# A nanobody against a Sphingomonas monooxygenase

The starting design was a 126-residue nanobody that sat with all three CDR loops against its target, an antibiotic biosynthesis monooxygenase from Sphingomonas (possibly one domain of the protein). Every structure and binding outcome described here was predicted by computation, and none was measured. Residues are numbered sequentially along each chain, without an antibody scheme.

Target: MDGARFLRIGGRFMPRHRGGQVMLIVTGAVIAAPDTVDTIVAEAARHVAQSRTERGCIAHAWHRDPDDPLRIVFLERWTDMAALRTHFAHPGSARFMTTMRGHAQAIEPIEIFEAMPVAP

Starting design: EVQLLESGGGLVQAGDSLRLSCAASGRNIITYTMGWFRQAPGKEREFVAAIIILLEKTYYADSVKGRFTISRDNAKNTVYLQMNSLKPEDTAIYYCAAVNLADVGGVDKPSDYRYWGQGTQVTVSS

Predicted starting complex, target first:
Amino acid sequence: MDGARFLRIGGRFMPRHRGGQVMLIVTGAVIAAPDTVDTIVAEAARHVAQSRTERGCIAHAWHRDPDDPLRIVFLERWTDMAALRTHFAHPGSARFMTTMRGHAQAIEPIEIFEAMPVAP
Amino acid sequence: EVQLLESGGGLVQAGDSLRLSCAASGRNIITYTMGWFRQAPGKEREFVAAIIILLEKTYYADSVKGRFTISRDNAKNTVYLQMNSLKPEDTAIYYCAAVNLADVGGVDKPSDYRYWGQGTQVTVSS
């Protein structure tokens, strides 16, 4: 009812501040096969490099899981939903998804979280 | 892991409206494509409508364009199918379906979806 600006983080509502504006965190992972992991890593590197040039990309990274070298983990931070929608609509994102679908044994669900820096 | 629960079906007369709901639990639907399918007795499950939630992009079968509208309420983790100008040929069990953005190949085939509700009956009498 009230017009107070809140967001849901970890099951609770958090106040929204101008200096600590809400950002978006995106998580995902793919499970490669031994014979496809090099292809997946090459495309991950290309996709991350492209993503880092896009408006609103704060961070985009890929890493091998140290406990499962076939699991490739993605972590992203974006300024707002409009930037993230543009990113997912980008032809490079479509290429990335096509490559993962064609070479991964499994793809973990993509998740998006609203997040705010913790104030000092 | 997504669980889907449809509601809002019922018996109505031709020309009436109904709104179906599909409440999702387990995961936030923002990264999902959500679809509606229907199955009349003795027929194959057929595509009705879909929405790629993140992209706000909607798709409709030709037979329902202009009469049905798919929408969502992210706060309730729910999608809706508003069905207007209902006809007897709309009689079917309506199923909600979901697939994560990571797995999307297409939107208009049952094989495109990973999770399914149990369905809600819509009956439109003359």

CDR1 and CDR3 lay along the target's Ile107 to Ile112 segment. The binder's Thr31 and Asn100 both hydrogen-bonded to the backbone of target Ile110. Around them, binder Arg27 formed a salt bridge with Glu111, Ile30 rested on Ile112, and Ala102 touched Ile107 and Ile110.

CDR2 faced a target helix bearing Arg85 and Phe88. The binder's Leu54 and Leu55, joined by Leu101 from CDR3, gathered around the Phe88 ring. Binder Glu56 paired with Arg85, although framework Arg72 placed a like charge nearby.

## CDR1 and the target backbone at Ile110

The first step, T31M+L101W, was predicted to be severely damaging. Binder Thr31 had supplemented its hydrogen bond by packing against target Ile110, Glu111 and Ile112, while Leu101 had leaned on Phe88. With both side chains enlarged, the nanobody could not be placed with confidence. Crowding or loss of the threonine hydroxyl may have been responsible, but the effects of the two mutations could not be separated.

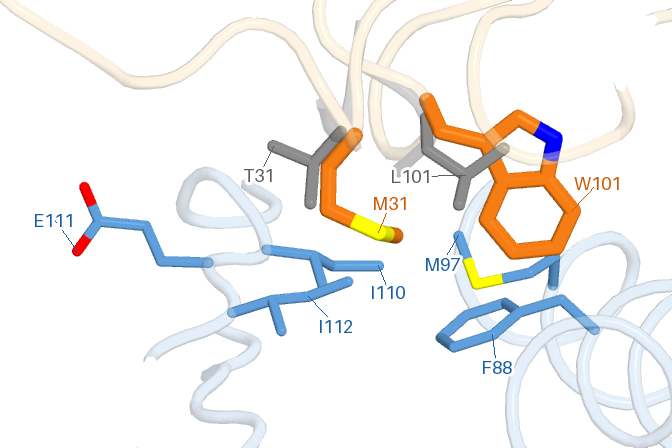
T31M+L101W is shown near target Phe88, Met97 and Ile110 to Ile112, with old side chains gray, new ones orange and target residues blue. Only one of the repeated predictions is pictured each time, with dashes for its possible hydrogen bonds; the description keeps to bonds found in a majority of the models.

T31I, made on the starting design, was inferior by the score. Isoleucine touched target Ile112 but gave up the hydrogen bond and the packing on Ile110 and Glu111. Elsewhere, binder Leu54 left Ile112 and Ala102 left Ile107. Isoleucine is β-branched like threonine but is larger and has no hydroxyl, which suggests that this site preferred a small hydrogen-bonding group.

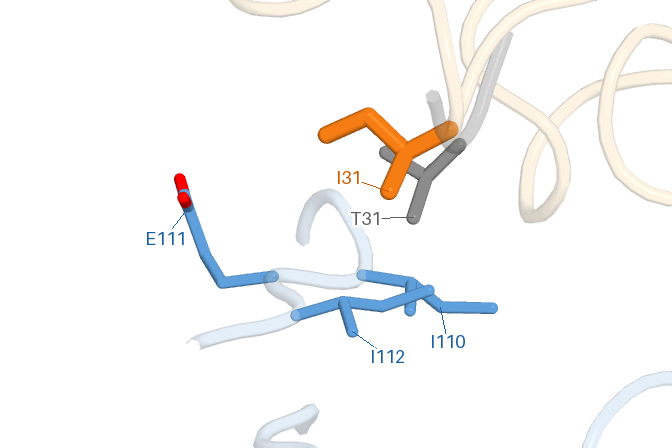
T31I is shown beside target Ile110, Glu111 and Ile112.

## The leucines around target Phe88

The predicted effect of L54Q was strongly negative. Binder Leu54 had nestled among target Arg85, Phe88 and Ile112, with its backbone hydrogen-bonded to Arg85. The variant had no reliable pose. Glutamine retains the same backbone groups, so the likelier difficulty was a flexible, polar side chain in a largely nonpolar niche.

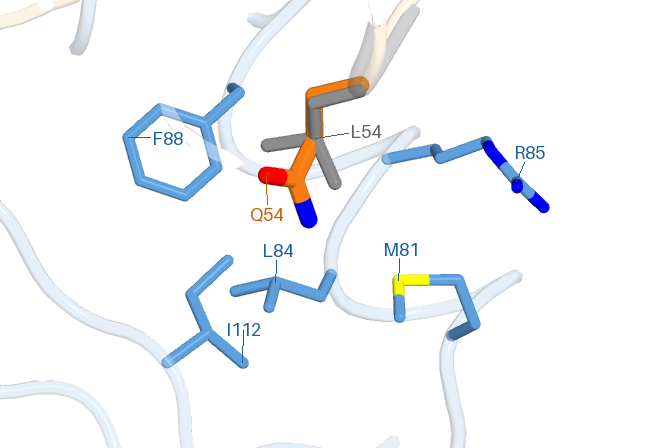
L54Q is laid onto the earlier design's pose, near target Met81, Leu84, Arg85, Phe88 and Ile112.

L101R was predicted to be tolerated, leaving the design about level with the current lead. The new arginine left Phe88 and lay against the target's own Arg101, despite their like charges. Binder Ala102 now reached Phe88, while Asp103 touched Met97 and formed a salt bridge with target Arg101. In exchange, the Arg27 salt bridge, the Asn100 hydrogen bond and Thr31's packing on Glu111 disappeared. Gains and losses apparently cancelled, and the mutation was not kept.

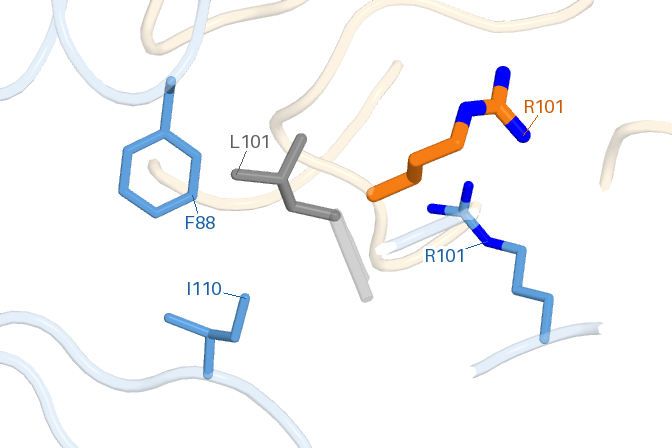
The binder's L101R is shown with target Phe88, Arg101 and Ile110.

L55Y was far inferior by the score. Binder Leu55 had lain against target Phe88, and tyrosine left the complex without a dependable arrangement. Aromatic rings often pair well, but this one may have been too long or rigid for the space beside the helix.

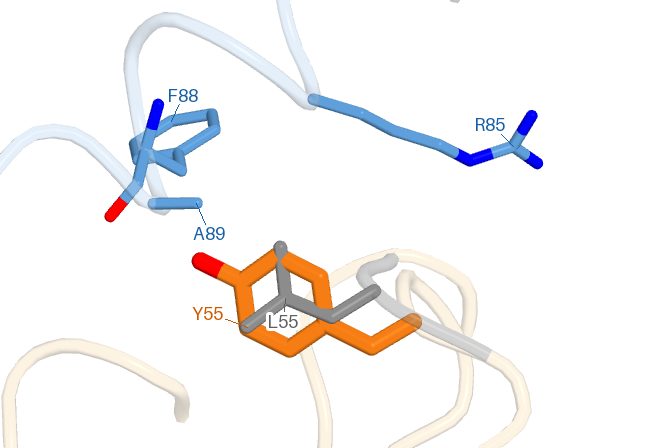
L55Y is shown beside target Arg85, Phe88 and Ala89.

The neighbouring substitution L54Y was predicted to be highly damaging. Where leucine had fitted against target Arg85, Phe88 and Ile112, tyrosine yielded no trustworthy binding mode. Taken with L54Q, this suggested that the niche accepted neither added polarity nor a bulky ring.

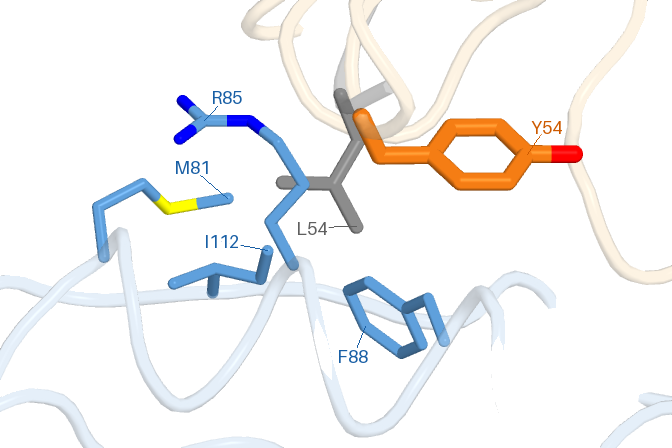
L54Y is shown among target Met81, Arg85, Phe88 and Ile112.

## The Pro109 loop and the neighbouring helix

R27S+N100G had a large negative predicted effect. Both original binder residues had packed against target Pro109, with Arg27 also bridging to Glu111 and Asn100 bonding to the Ile110 backbone. Neither replacement held a lasting contact, and Thr31 slipped off Glu111. Serine and glycine were probably too short to reach, although each mutation's share of the loss remained unknown.

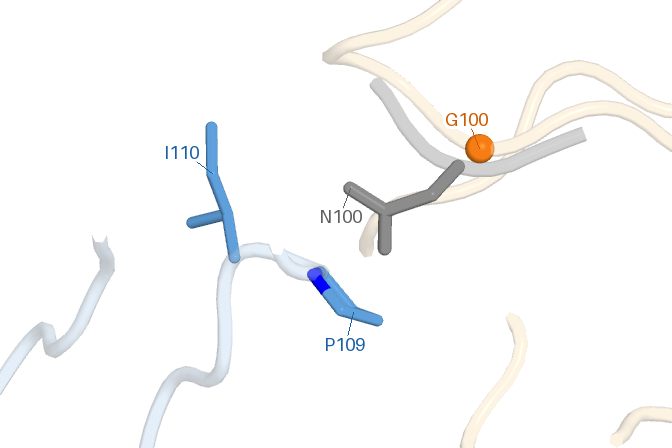
N100G is shown beside target Pro109 and Ile110.

In CDR2, L54Y+L55V was greatly inferior to the current lead by the score. It replaced both of that loop's leucines on target Phe88, and no convincing complex emerged. L54Y alone had already done similar harm, so the step revealed little about valine except that it offered no rescue.

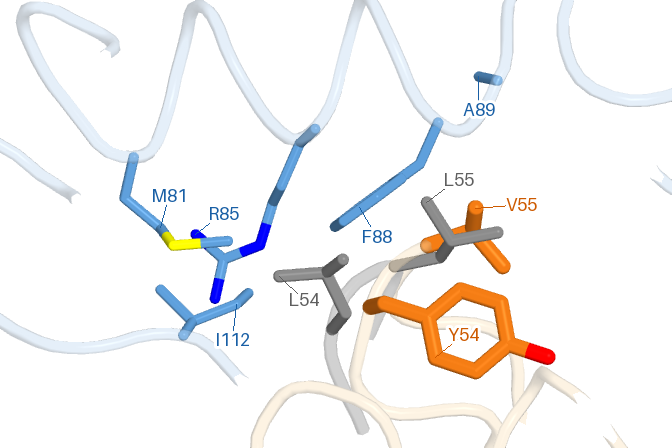
L54Y+L55V is shown with target Met81, Arg85, Phe88, Ala89 and Ile112.

N100H was predicted to be very damaging. Binder Asn100 had rested on target Pro109 while bonding to the Ile110 backbone, and with histidine the nanobody's placement became uncertain. Histidine can form hydrogen bonds, but its ring presumably could not reproduce the amide's geometry.

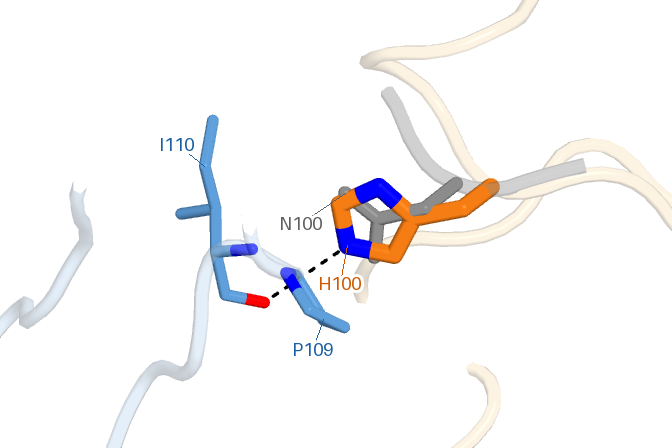
N100H is shown next to target Pro109 and Ile110.

For N100S, the predicted effect was sharply negative. No well-defined pose remained to show contacts with target Pro109 or Ile110. Serine is polar but shorter than asparagine, so its hydroxyl may have fallen short of the backbone.

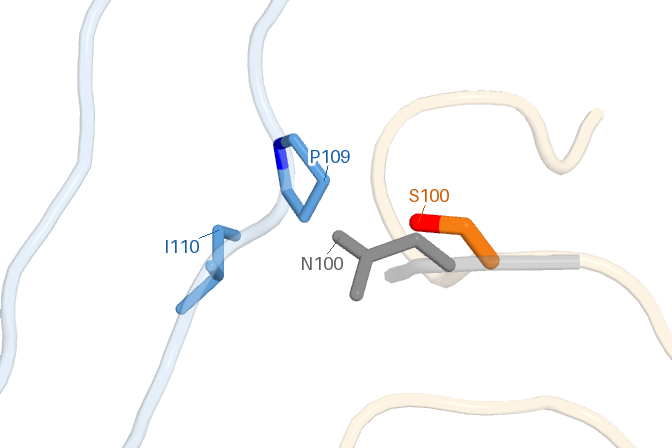
Target Pro109 and Ile110 are drawn alongside N100S.

N100L was far inferior by the score, again without a credible pose. Leucine resembles asparagine in size and branching, but its side chain cannot hydrogen-bond to target Ile110. Together, these replacements implied that binder position 100 needed both the reach and the polarity of asparagine. The starting design remained the current lead.

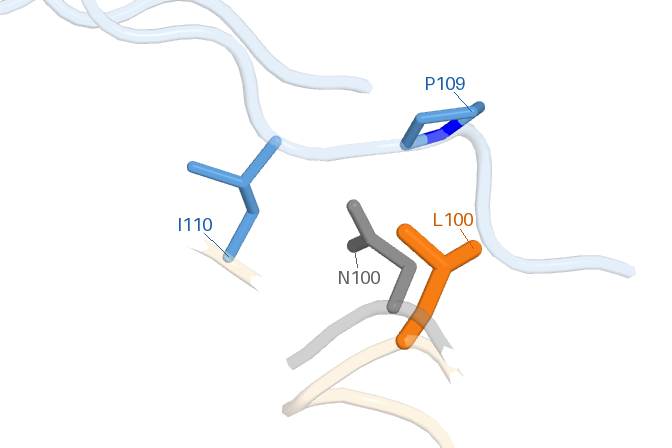
N100L is shown near target Pro109 and Ile110.

## CDR2 and CDR3 on the helical face

L101Y was predicted to be advantageous and became the current lead. Binder residue 101 gave up its packing on Phe88 and made a backbone hydrogen bond to target Arg101. Binder Ile53 gained a backbone hydrogen bond to Arg85 and Ile30 reached Met81, while Leu54 lost Ile112 and Ala102 lost Ile107. Because the new bonds used the binder's backbone, tyrosine may have helped indirectly by changing how the loops settled.

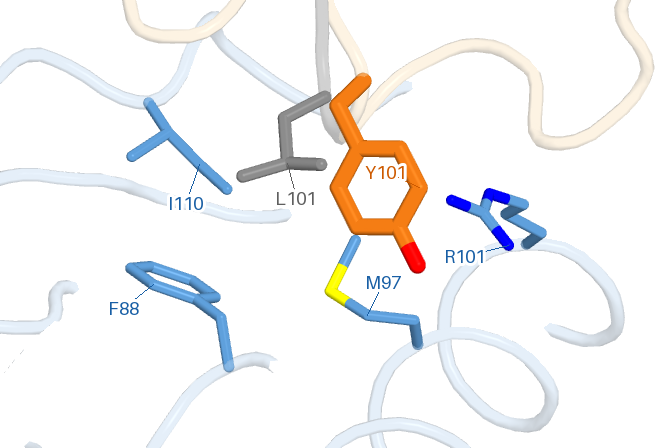
The binder's L101Y is shown with target Phe88, Met97, Arg101 and Ile110.

Added to that design, L54N+N100Y had a strongly negative predicted effect. Binder Leu54 had engaged target Arg85 and Phe88, and Asn100 had held Pro109 and Ile110, but the variant could not be positioned reliably. A polar residue at 54 and a ring at 100 both echoed earlier losses, so either could have been responsible.

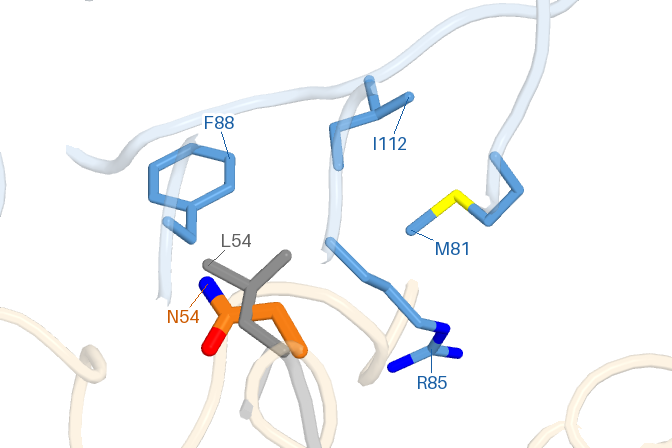
L54N is laid onto the earlier design's pose, near target Met81, Arg85, Phe88 and Ile112.

L54I was superior by the score and was carried forward with L101Y. Isoleucine preserved the backbone hydrogen bond to target Arg85 and the packing on Phe88. Binder Leu55 now reached Ala89 and Tyr101 settled against Phe88 and Met97, although Ile30 left Met81. Unlike the other residues tried at 54, isoleucine kept leucine's size and nonpolar character. Moving the branch closer to the backbone may have let its neighbours fit more snugly.

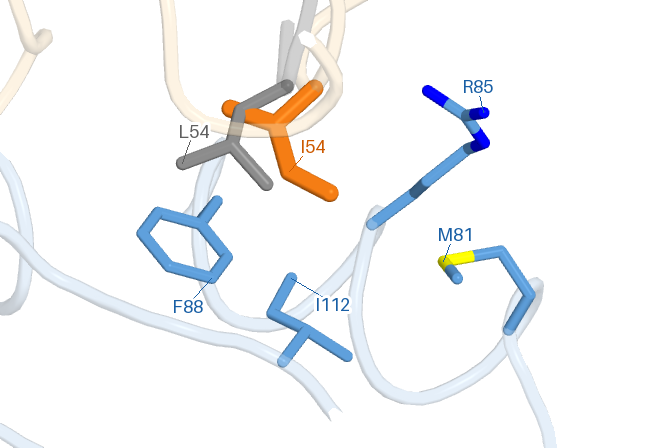
L54I is shown among target Met81, Arg85, Phe88 and Ile112.

## CDR3 near target Arg101 and Ile107

A102P was predicted to be damaging and was not retained. Binder Ala102 had touched Ile110 and, in the current lead, made a backbone hydrogen bond to target Arg101. Proline exchanged these for contact with Phe88. Binder Ile54, Tyr101 and Asp103 gained packing on target Met81, Ile107 and Arg101, respectively. However, Ile30 left Ile112, Ile53 lost its bond to Arg85, and Glu56 stopped packing against that arginine. Proline restricts the backbone and lacks an amide hydrogen, which may have shifted the loop and the nanobody with it.

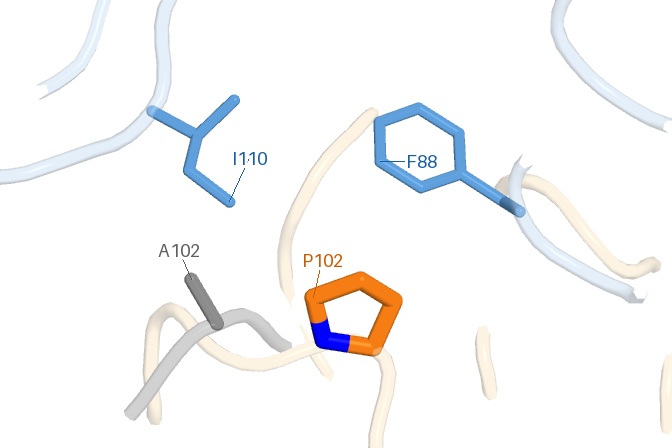
A102P is shown near target Phe88 and Ile110, with the old binder laid onto the new pose.

The predicted effect of N28S+D103Q was positive, and both mutations joined the current lead. Binder position 28 made no persistent target contact before or after. Asp103 had only grazed target Arg101, whereas Gln103 lay against Ile107 and hydrogen-bonded to its backbone. The longer, neutral amide can donate a hydrogen bond, which aspartate normally cannot. That offered a plausible explanation, but neither mutation was tried alone, so the gain belonged to the pair.

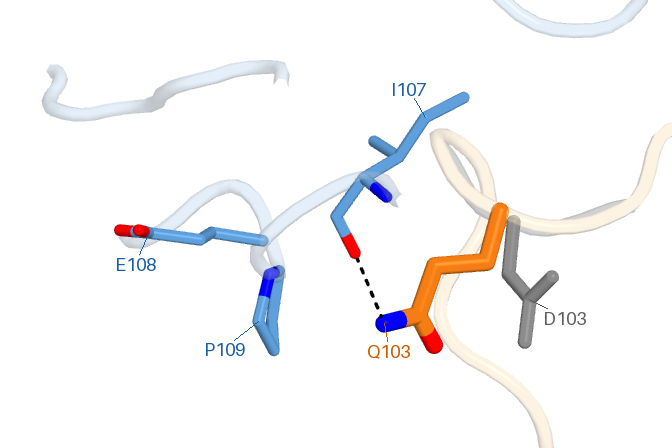
D103Q is shown beside target Ile107, Glu108 and Pro109.

## The whole interface

The best design carried N28S+L54I+L101Y+D103Q. It was far superior to the start by the score, and its interface was predicted with confidence.

Final design: EVQLLESGGGLVQAGDSLRLSCAASGRSIITYTMGWFRQAPGKEREFVAAIIIILEKTYYADSVKGRFTISRDNAKNTVYLQMNSLKPEDTAIYYCAAVNYAQVGGVDKPSDYRYWGQGTQVTVSS

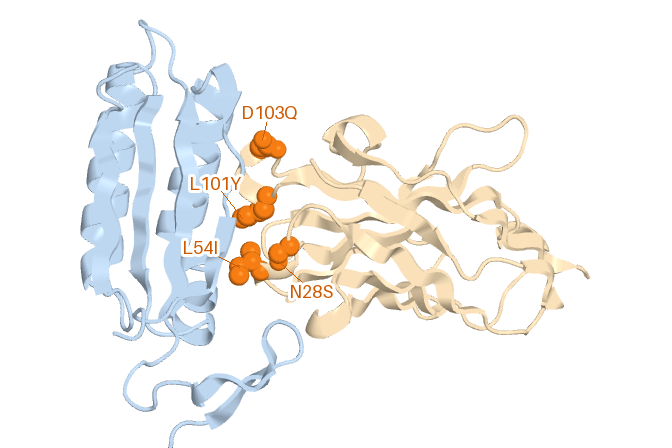
The final complex is shown with the target pale blue, the binder pale orange and the side chains of N28S+L54I+L101Y+D103Q as orange spheres.

Along the target's Ile107 to Ile112 segment, the predictions favored polar side chains able to reach the backbone: binder Thr31 and Asn100 at Ile110, and possibly Gln103 at Ile107. Around target Phe88, they favored medium-sized aliphatic residues, with isoleucine at binder position 54 and leucine at 55. Position 101 was more permissive, accepting arginine but doing better with tyrosine. The salt bridges from binder Arg27 to Glu111 and Glu56 to Arg85 persisted in the best design, though neither was tested in isolation.

The predictions argued against polar or aromatic residues at binder position 54, tyrosine at 55, proline in place of Ala102, a larger nonpolar residue at 31, and every replacement tried for Asn100.